# Editing an antibody Fv at its interface with a cupin

The target is a cupin from Acetobacteraceae, with the sequence: MTSKTTATHHTVIDRAELRVTEWRLEPAAATGHHRHDFDYLVVPLTTGVLRAVAANGTTETPLTPGKPYFRKAGVEHDVINAGAAPLAFLEIELKDRPG

The starting binder is an antibody Fv: VH: QVQLVQSGAEVKKPGSSVKVSCKASGGIRRKNPLSWVRQAPGQGLEWMGGILPLLGMINYAQKFQGRVTITADESTSTAYMELSSLRSEDTAVYYCARDDSNPDGSQMIWGQGTMVTVSS VL: DIQMTQSPSTLSASVGDRVTITCRASRDIEDSLAWYQQKPGKAPKLLIYLASRLQSGVPSRFSGSGSGTEFTLTISSLQPDDFATYYCQQDYQFLLWTFGGGTKVEIK

In silico complex, binder last:
Amino acid sequence: MTSKTTATHHTVIDRAELRVTEWRLEPAAATGHHRHDFDYLVVPLTTGVLRAVAANGTTETPLTPGKPYFRKAGVEHDVINAGAAPLAFLEIELKDRPG
Amino acid sequence: QVQLVQSGAEVKKPGSSVKVSCKASGGIRRKNPLSWVRQAPGQGLEWMGGILPLLGMINYAQKFQGRVTITADESTSTAYMELSSLRSEDTAVYYCARDDSNPDGSQMIWGQGTMVTVSS
Amino acid sequence: DIQMTQSPSTLSASVGDRVTITCRASRDIEDSLAWYQQKPGKAPKLLIYLASRLQSGVPSRFSGSGSGTEFTLTISSLQPDDFATYYCQQDYQFLLWTFGGGTKVEIK
Repeated sequence: MTSKTTATHHTVIDRAELRVTEWRLEPAAATGHHRHDFDYLVVPLTTGVLRAVAANGTTETPLTPGKPYFRKAGVEHDVINAGAAPLAFLEIELKDRPG
Repeated sequence: QVQLVQSGAEVKKPGSSVKVSCKASGGIRRKNPLSWVRQAPGQGLEWMGGILPLLGMINYAQKFQGRVTITADESTSTAYMELSSLRSEDTAVYYCARDDSNPDGSQMIWGQGTMVTVSS
Repeated sequence: DIQMTQSPSTLSASVGDRVTITCRASRDIEDSLAWYQQKPGKAPKLLIYLASRLQSGVPSRFSGSGSGTEFTLTISSLQPDDFATYYCQQDYQFLLWTFGGGTKVEIK
């Protein structure tokens, strides 16, 4: 963890089947290291570049508004705004509660 | 343990349609995509399309757009793939597959495959 | 759509050899890459998920590495049971899987 600026977020929807969280990152802001409990979609709201820092490497993903991508449960990384402008995206976690 | 059990082998004539079923012993997992993949004799794996039941979303590979229909019936725990306007090139083994992933691991489940032979 | 380029298409090797298979994605897929083993007449079997994580029950001689666009499957010491065809697969795109063309590992 190299940045003191932390991403902000708030939960928009939280139901048994799914959770939707809006994330906002200023330039150089980071989510902090974390591991995902659910499969999830990322739906970019802005153009930007995310840097994902994980044990197996660092990658940079360009964000295109409205073009989602899919990530599996178990993904573990720190995610940083690598661009010069603020960015935002929705994170849609897919849940299926046991009966 | 969950199994995906597919319908039996079929022999079809060119121009007809085939509908392959895939029954999930633990029911349709709404949060997990279920895909259809085929493999022609001696060839590689070819993704045809998939469904995510929770969101009601379906996508098809461009090659099959307009000829393939994927559905799921939660009441019978069965997913279906229908391929129309069959040609000899559609002769292949057709698989359904679902990744029941969680934070501790992935559990990829494949059906046993359904041989579809298209011949005149 | 993301293209997966797998090489080599065929590989001849002997028991005990170190085998390396590569897969390249046409764009960054982070670590959303799986490796499968398939024997004739059988469904594919998952070996590696999330690029480097070994599936439960898979022998430790199998390993995966890479992220972004370049990925490698390694078999550290080839065993008789390992002669098979191997496929990489991305699931980064929403509801769209892409497989590599496959690598057939044959006895030398």

Binder residues carry the prefix H: or L: for the heavy or light chain, and target residues have none. Numbering is sequential along each chain and follows no antibody scheme. Every structure here, like every gain, loss or lack of effect, is computed rather than measured.

The site combines charged and nonpolar surfaces. On the target, K72 forms salt bridges with H:D99 and L:D91, while its neighbour R71 pairs with L:E30 and L:D31 and hydrogen-bonds to L:S32. CDR-L3 lies along the strand bearing Y69 and F70, and CDR-L2 covers G74 and V75. CDR-H3 reaches R35, D37 and D39, and the other heavy-chain loops gather around L94. Each mutant is made from, and compared with, the best design so far, called the template.

## The light chain around R71 and G74

The first mutant combines H:S101→R, L:L50→F and L:F94→L, and predicted binding is greatly reduced. Originally the serine hydrogen-bonds to D39, the leucine rests on G74 and V75, and the phenylalanine lies against L41 and F70. The mutant cannot be placed reliably on the target, so its contacts are unknown and no single edit can be blamed.

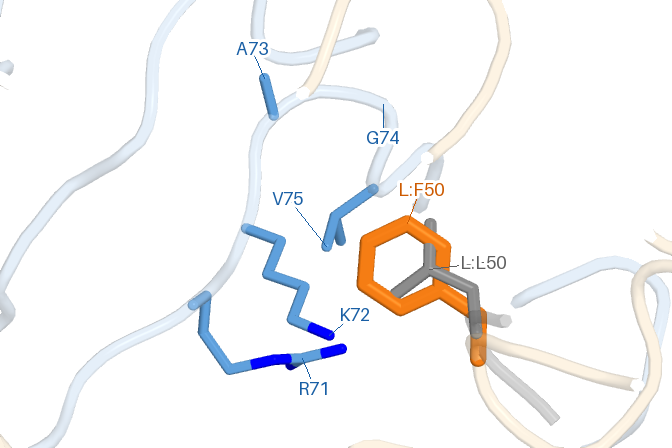
L:L50→F beside G74 and V75, with the old side chain gray, the new one orange and target residues blue. Only one of the repeated predictions is pictured each time, with dashes for its possible hydrogen bonds; the text counts only contacts that most of the models share.

With H:M108→N, L:E30→A and L:S52→D, predicted affinity rises. The alanine gives up the glutamate's salt bridge to R71, position L:52 still only grazes N56, and H:108 has no stable target contact in either form. Elsewhere, H:R30 gains a salt bridge to E17, and L:D31 replaces the backbone of L:G66 as a hydrogen-bond partner of N56. The benefit may therefore be indirect, though its source is not isolated. All three edits enter the template.

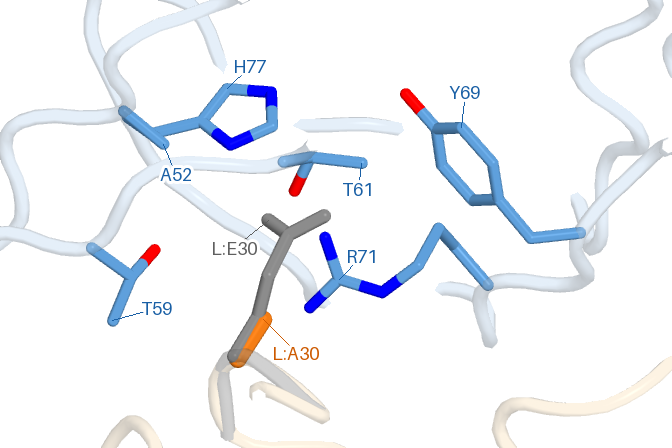
L:E30→A near T59, T61 and R71.

Pairing L:S32→R with L:L50→Q makes predicted affinity fall steeply, and no dependable complex emerges. The serine's hydrogen bond to R71 and the leucine's cover of G74 and V75 are both at stake. Arginine would put a bulky positive group beside R71, and glutamine a polar one against valine, either of which could be costly.

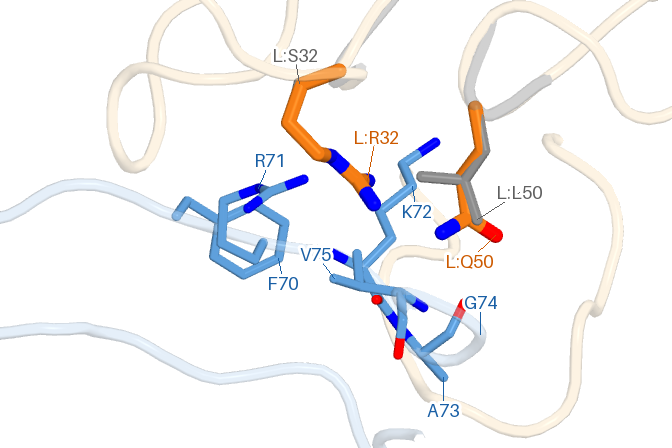
L:S32→R and L:L50→Q, overlaid on the template's pose, near R71, G74 and V75.

Predicted binding is also much reduced by H:L54→I with L:S32→I, leaving the binding geometry uncertain. In the template, H:L54 sits against E17 and L94, where branching closer to the backbone might spoil the fit. At L:32, isoleucine adds bulk and lacks the hydroxyl to bond with R71.

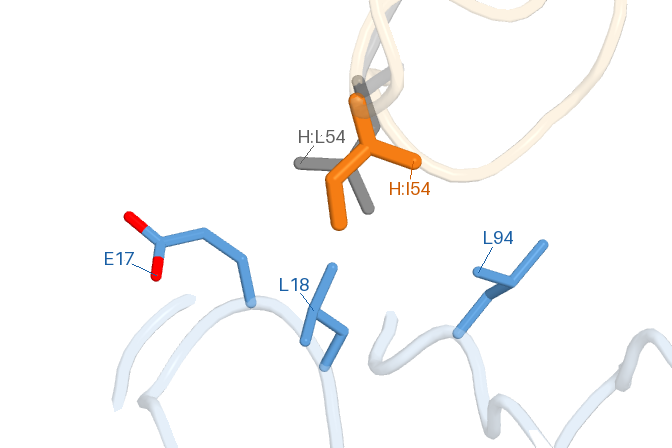
H:L54→I beside E17, L18 and L94.

## The nonpolar patch and the charges at K72 and R35

The edits H:N32→A, H:L55→K and H:D104→W together sharply reduce predicted binding. The first two positions have only marginal contacts in the template, whereas H:D104 forms a salt bridge with R35. Tryptophan cannot keep that bridge, and lysine would bring charge near the nonpolar L18, L41 and L94. Without a trustworthy structure, both explanations remain inferences.

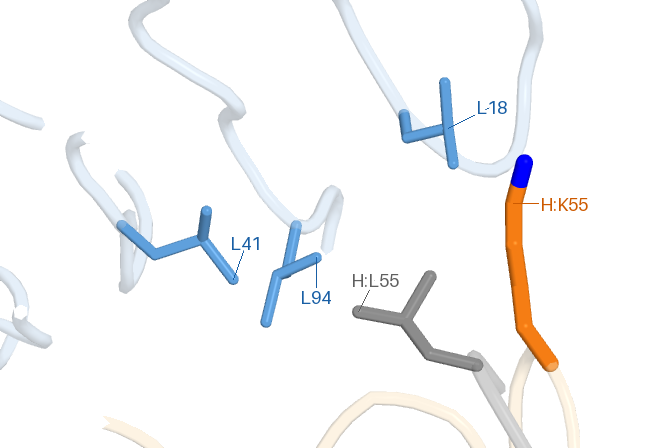
H:L55→K near L18, L41 and L94.

On its own, L:D91→Y causes a large fall in predicted affinity. Tyrosine still lies against K72, but the salt bridge is gone, as are contacts of H:L54 with L94 and of L:D31 and L:S67 with N56. Touching this lysine appears to be no substitute for pairing with its charge.

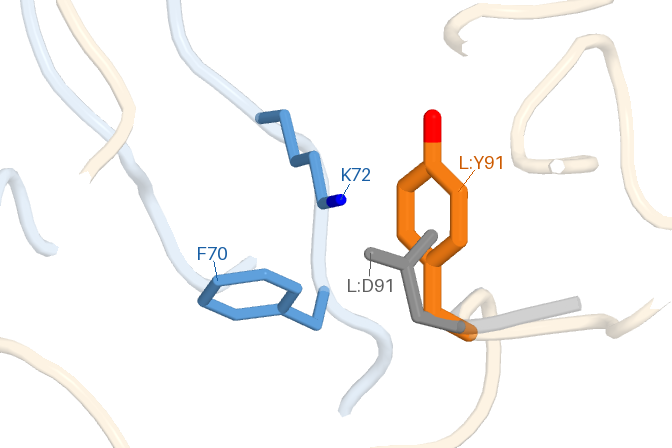
L:D91→Y beside F70 and K72.

When L:S32→G accompanies L:F94→L, predicted binding is reduced. Glycine loses the hydrogen bond to R71, while leucine keeps the phenylalanine's partners, L41 and F70. H:L55 gains contact with L94, but L:D31 and L:S67 lose contacts with N56. The missing hydroxyl is a plausible cause, although the smaller side chain at L:94 may contribute.

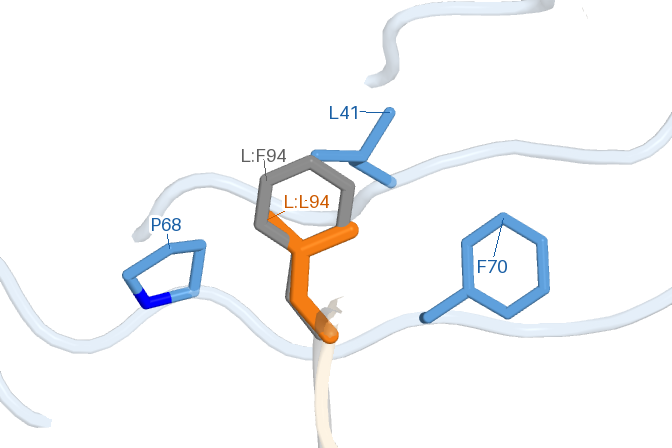
L:F94→L near L41, P68 and F70.

A mutant carrying H:P103→L, H:D104→R and L:R53→Y shows greatly reduced predicted binding and no well-defined pose. In the template, the proline rests on D37 and bonds to R35 through its backbone, and L:R53 bonds to the backbone of G74 despite lying near the like-charged R35. Reversing the charge at H:104 would turn attraction to R35 into repulsion, perhaps outweighing any relief from removing L:R53.

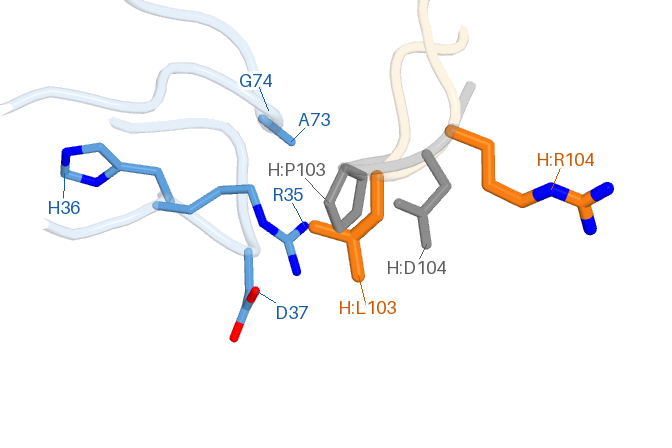
H:P103→L and H:D104→R near R35, H36 and D37.

Predicted affinity falls with the single edit H:L54→A. Leucine reaches E17 and L94, whereas alanine makes no lasting contact with the target. The longer nonpolar side chain thus seems to provide useful packing.

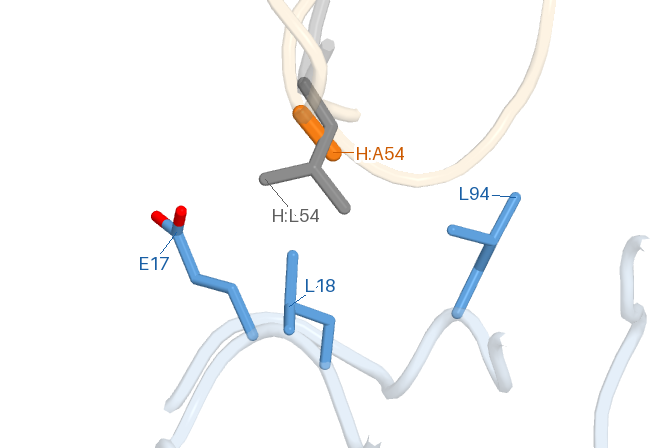
H:L54→A with E17, L18 and L94.

## The margins at N56 and D37

Lengthening an acidic side chain by L:D52→E reduces predicted binding. Glutamate settles against N56, which aspartate only brushes, and L:F94 gains contact with P68, but L:D31 loses its hydrogen bond to N56. That loss may matter here, and the added contacts bring no net benefit.

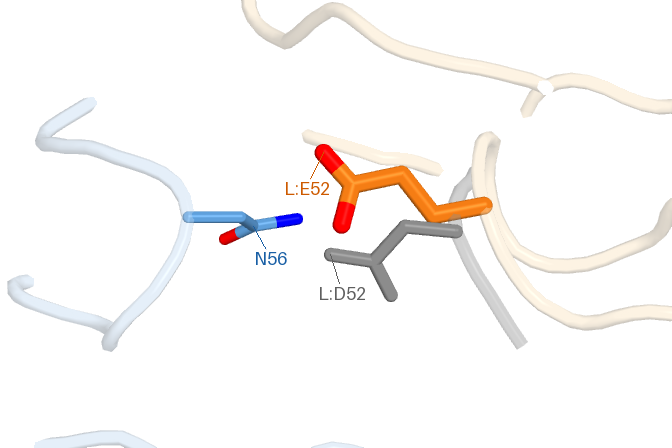
L:D52→E beside N56.

Under H:P103→W, L:D31→F and L:R53→G, predicted affinity falls heavily, and the complex cannot be modelled with confidence. The light-chain edits remove side chains that bond to N56, R71 and the backbone of G74, while tryptophan replaces a compact proline beside R35 and D37. Lost polar bonds and crowding are both possible causes.

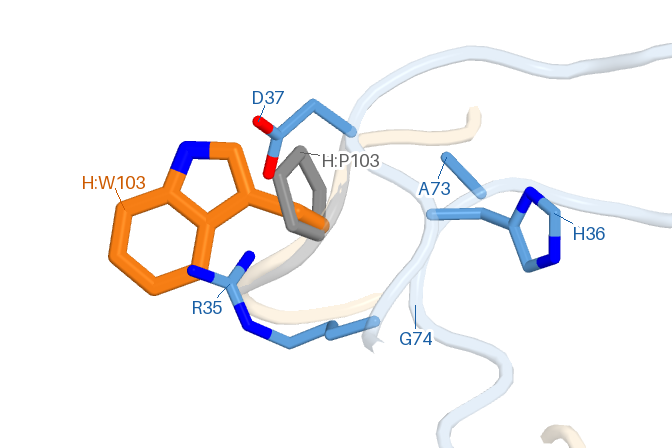
H:P103→W near R35, H36 and D37.

The pair H:P103→L and L:D28→F reduces predicted binding. Leucine retains contact with D37 but not the backbone hydrogen bond to R35. Phenylalanine spreads over E60, T61 and P62, giving up the aspartate's bond to the E60 backbone. Each edit thus sacrifices a hydrogen bond, and the contacts of H:R30 with E17, L:D31 with N56 and L:L50 with G74 also lapse.

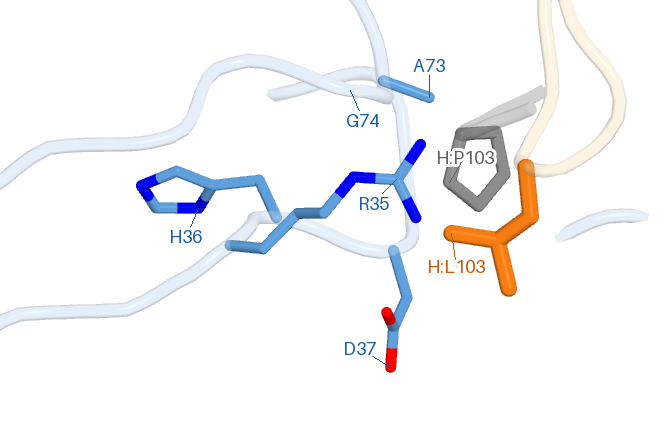
H:P103→L beside R35, H36 and D37.

## The F70 strand and its surroundings

The edit L:Y92→S improves predicted binding and joins the template. Tyrosine hydrogen-bonds to T61 and lies against Y69 and R71; serine instead hydrogen-bonds to R71, and both pair with F70 backbone to backbone. L:D28 and L:F94 gain packing against E60 and P68, respectively, while L:D31 loses its bonds to N56 and R71 and L:D91 its packing against K72. So mixed an exchange does not clearly explain the gain.

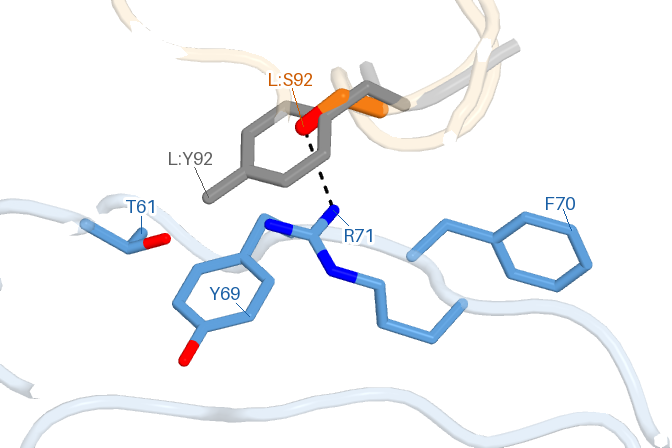
L:Y92→S near T61, Y69, F70 and R71.

Predicted binding is severely reduced by H:K31→R, L:D28→E and L:F94→R, and no reliable arrangement is found. The first two edits preserve charge at positions that meet L94 to D96 and E60, respectively. The third puts a charge where phenylalanine contacts L41, P68 and F70, making it the likeliest culprit on chemical grounds alone.

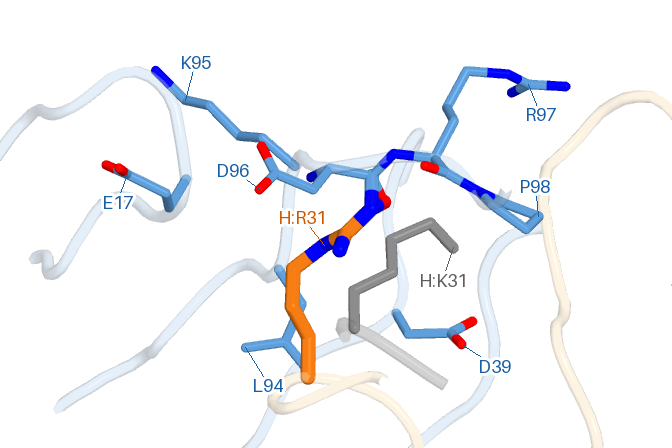
H:K31→R beside L94, K95 and D96.

Combining L:D52→S with L:S92→Q brings a steep fall in predicted affinity. Position L:52 stays at the fringe of N56. Glutamine keeps the backbone bond to F70 and touches Y69 but loses the serine's bond to R71, while L:D31 regains its salt bridge and L:A30 meets T59. These modest shifts do not account for so large a loss.

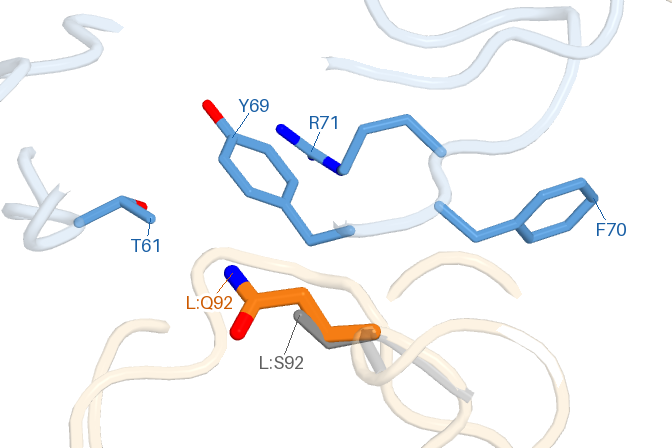
L:S92→Q with T61, Y69, F70 and R71.

With L:L50→I and L:S92→F, predicted affinity rises, and both edits pass into the template. Isoleucine covers G74 and V75 as leucine does. Phenylalanine keeps the backbone bond to F70 and lays its ring against T61, Y69 and R71. L:D31 again engages N56 and R71, although the added packing at E60 and P68 is lost. The ring's broad contact may explain the gain, but its effect is not separated from that of the isoleucine.

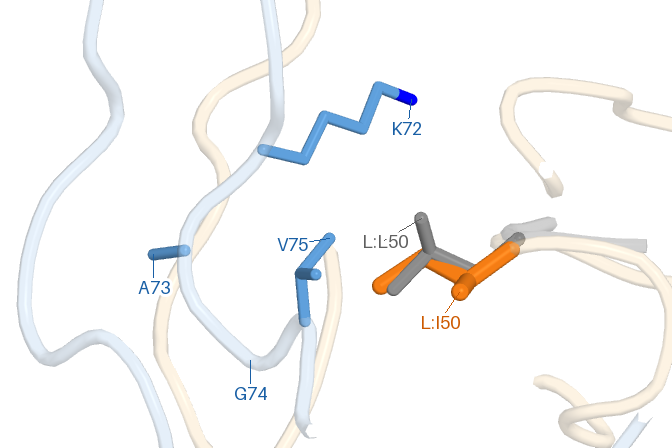
L:L50→I beside G74 and V75.

After L:D52→G, predicted binding is essentially unchanged, and the template keeps its aspartate. Neither residue does more than skim N56. L:G66 replaces L:D31 as a hydrogen-bond partner of N56, and L:D28 switches its bond from E60 to T61, exchanges that may roughly cancel.

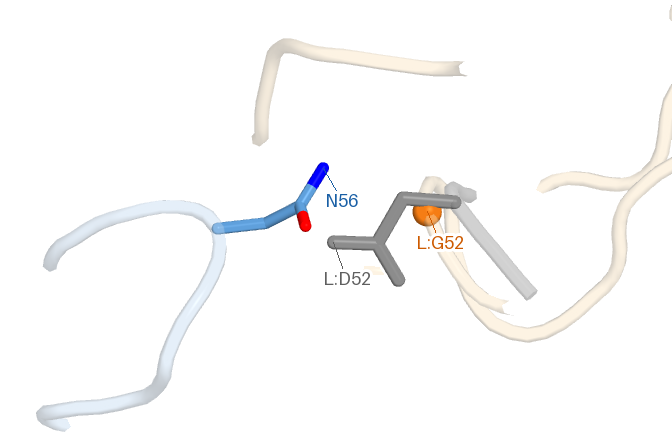
L:D52→G near N56.

The combination of H:R29→Y, H:P103→R and L:D91→G strongly reduces predicted binding and yields no credible pose. In the template, H:R29 hardly reaches D96, but H:P103 engages R35 and D37, and L:D91 pairs with K72. Loss of that salt bridge is a likely contributor, given the result of L:D91→Y alone.

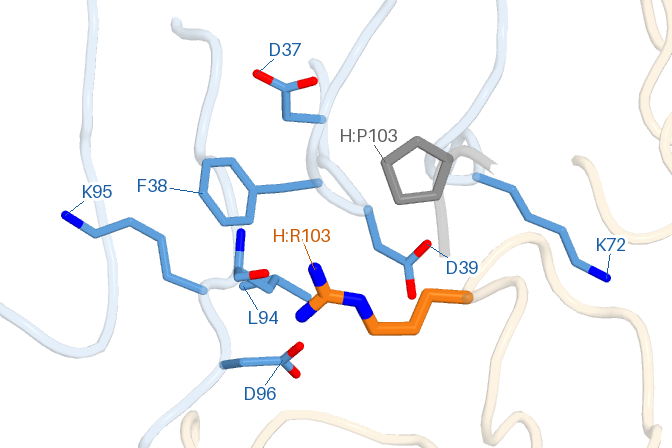
H:P103→R, overlaid on the template's pose, with D37, D39 and K72.

## The interface as a whole

The best design carries H:M108→N, L:E30→A, L:L50→I, L:S52→D and L:Y92→F, and its predicted binding is greatly improved over the start. Its sequence is: VH: QVQLVQSGAEVKKPGSSVKVSCKASGGIRRKNPLSWVRQAPGQGLEWMGGILPLLGMINYAQKFQGRVTITADESTSTAYMELSSLRSEDTAVYYCARDDSNPDGSQNIWGQGTMVTVSS VL: DIQMTQSPSTLSASVGDRVTITCRASRDIADSLAWYQQKPGKAPKLLIYIADRLQSGVPSRFSGSGSGTEFTLTISSLQPDDFATYYCQQDFQFLLWTFGGGTKVEIK

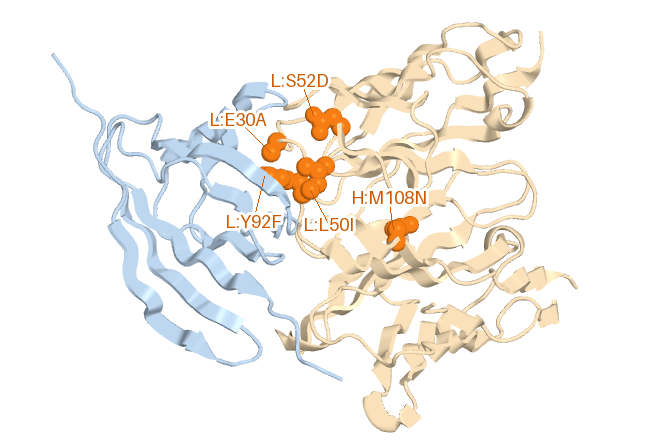
The final complex, with the target pale blue, the binder pale orange and side chains that differ from the start as orange spheres.

The predictions favor acidic partners for the target's basic residues: L:D91 and H:D99 at K72, H:D104 at R35, and L:D31 at R71, supported by the small, polar L:S32. Of these, only L:D91 is tested alone, and not every salt bridge is needed, since L:E30 is lost in an improved design. They also favor substantial nonpolar side chains, with leucine at H:54 against L94, phenylalanine at L:94 against L41 and F70, and isoleucine or leucine at L:50 over G74 and V75.

Proline is preferred at H:103, although it is only ever replaced alongside other edits. Position L:92 keeps its backbone bond to F70 with every residue tried, and does best as phenylalanine in company with L:I50, with serine also ahead of tyrosine. Peripheral L:52 accepts aspartate or glycine more readily than glutamate. The predictions argue against removing the acid at L:91 or trimming H:54 to alanine and, less directly, against placing positive charge beside R35 or R71, or on the nonpolar surface formed by L41, F70 and L94.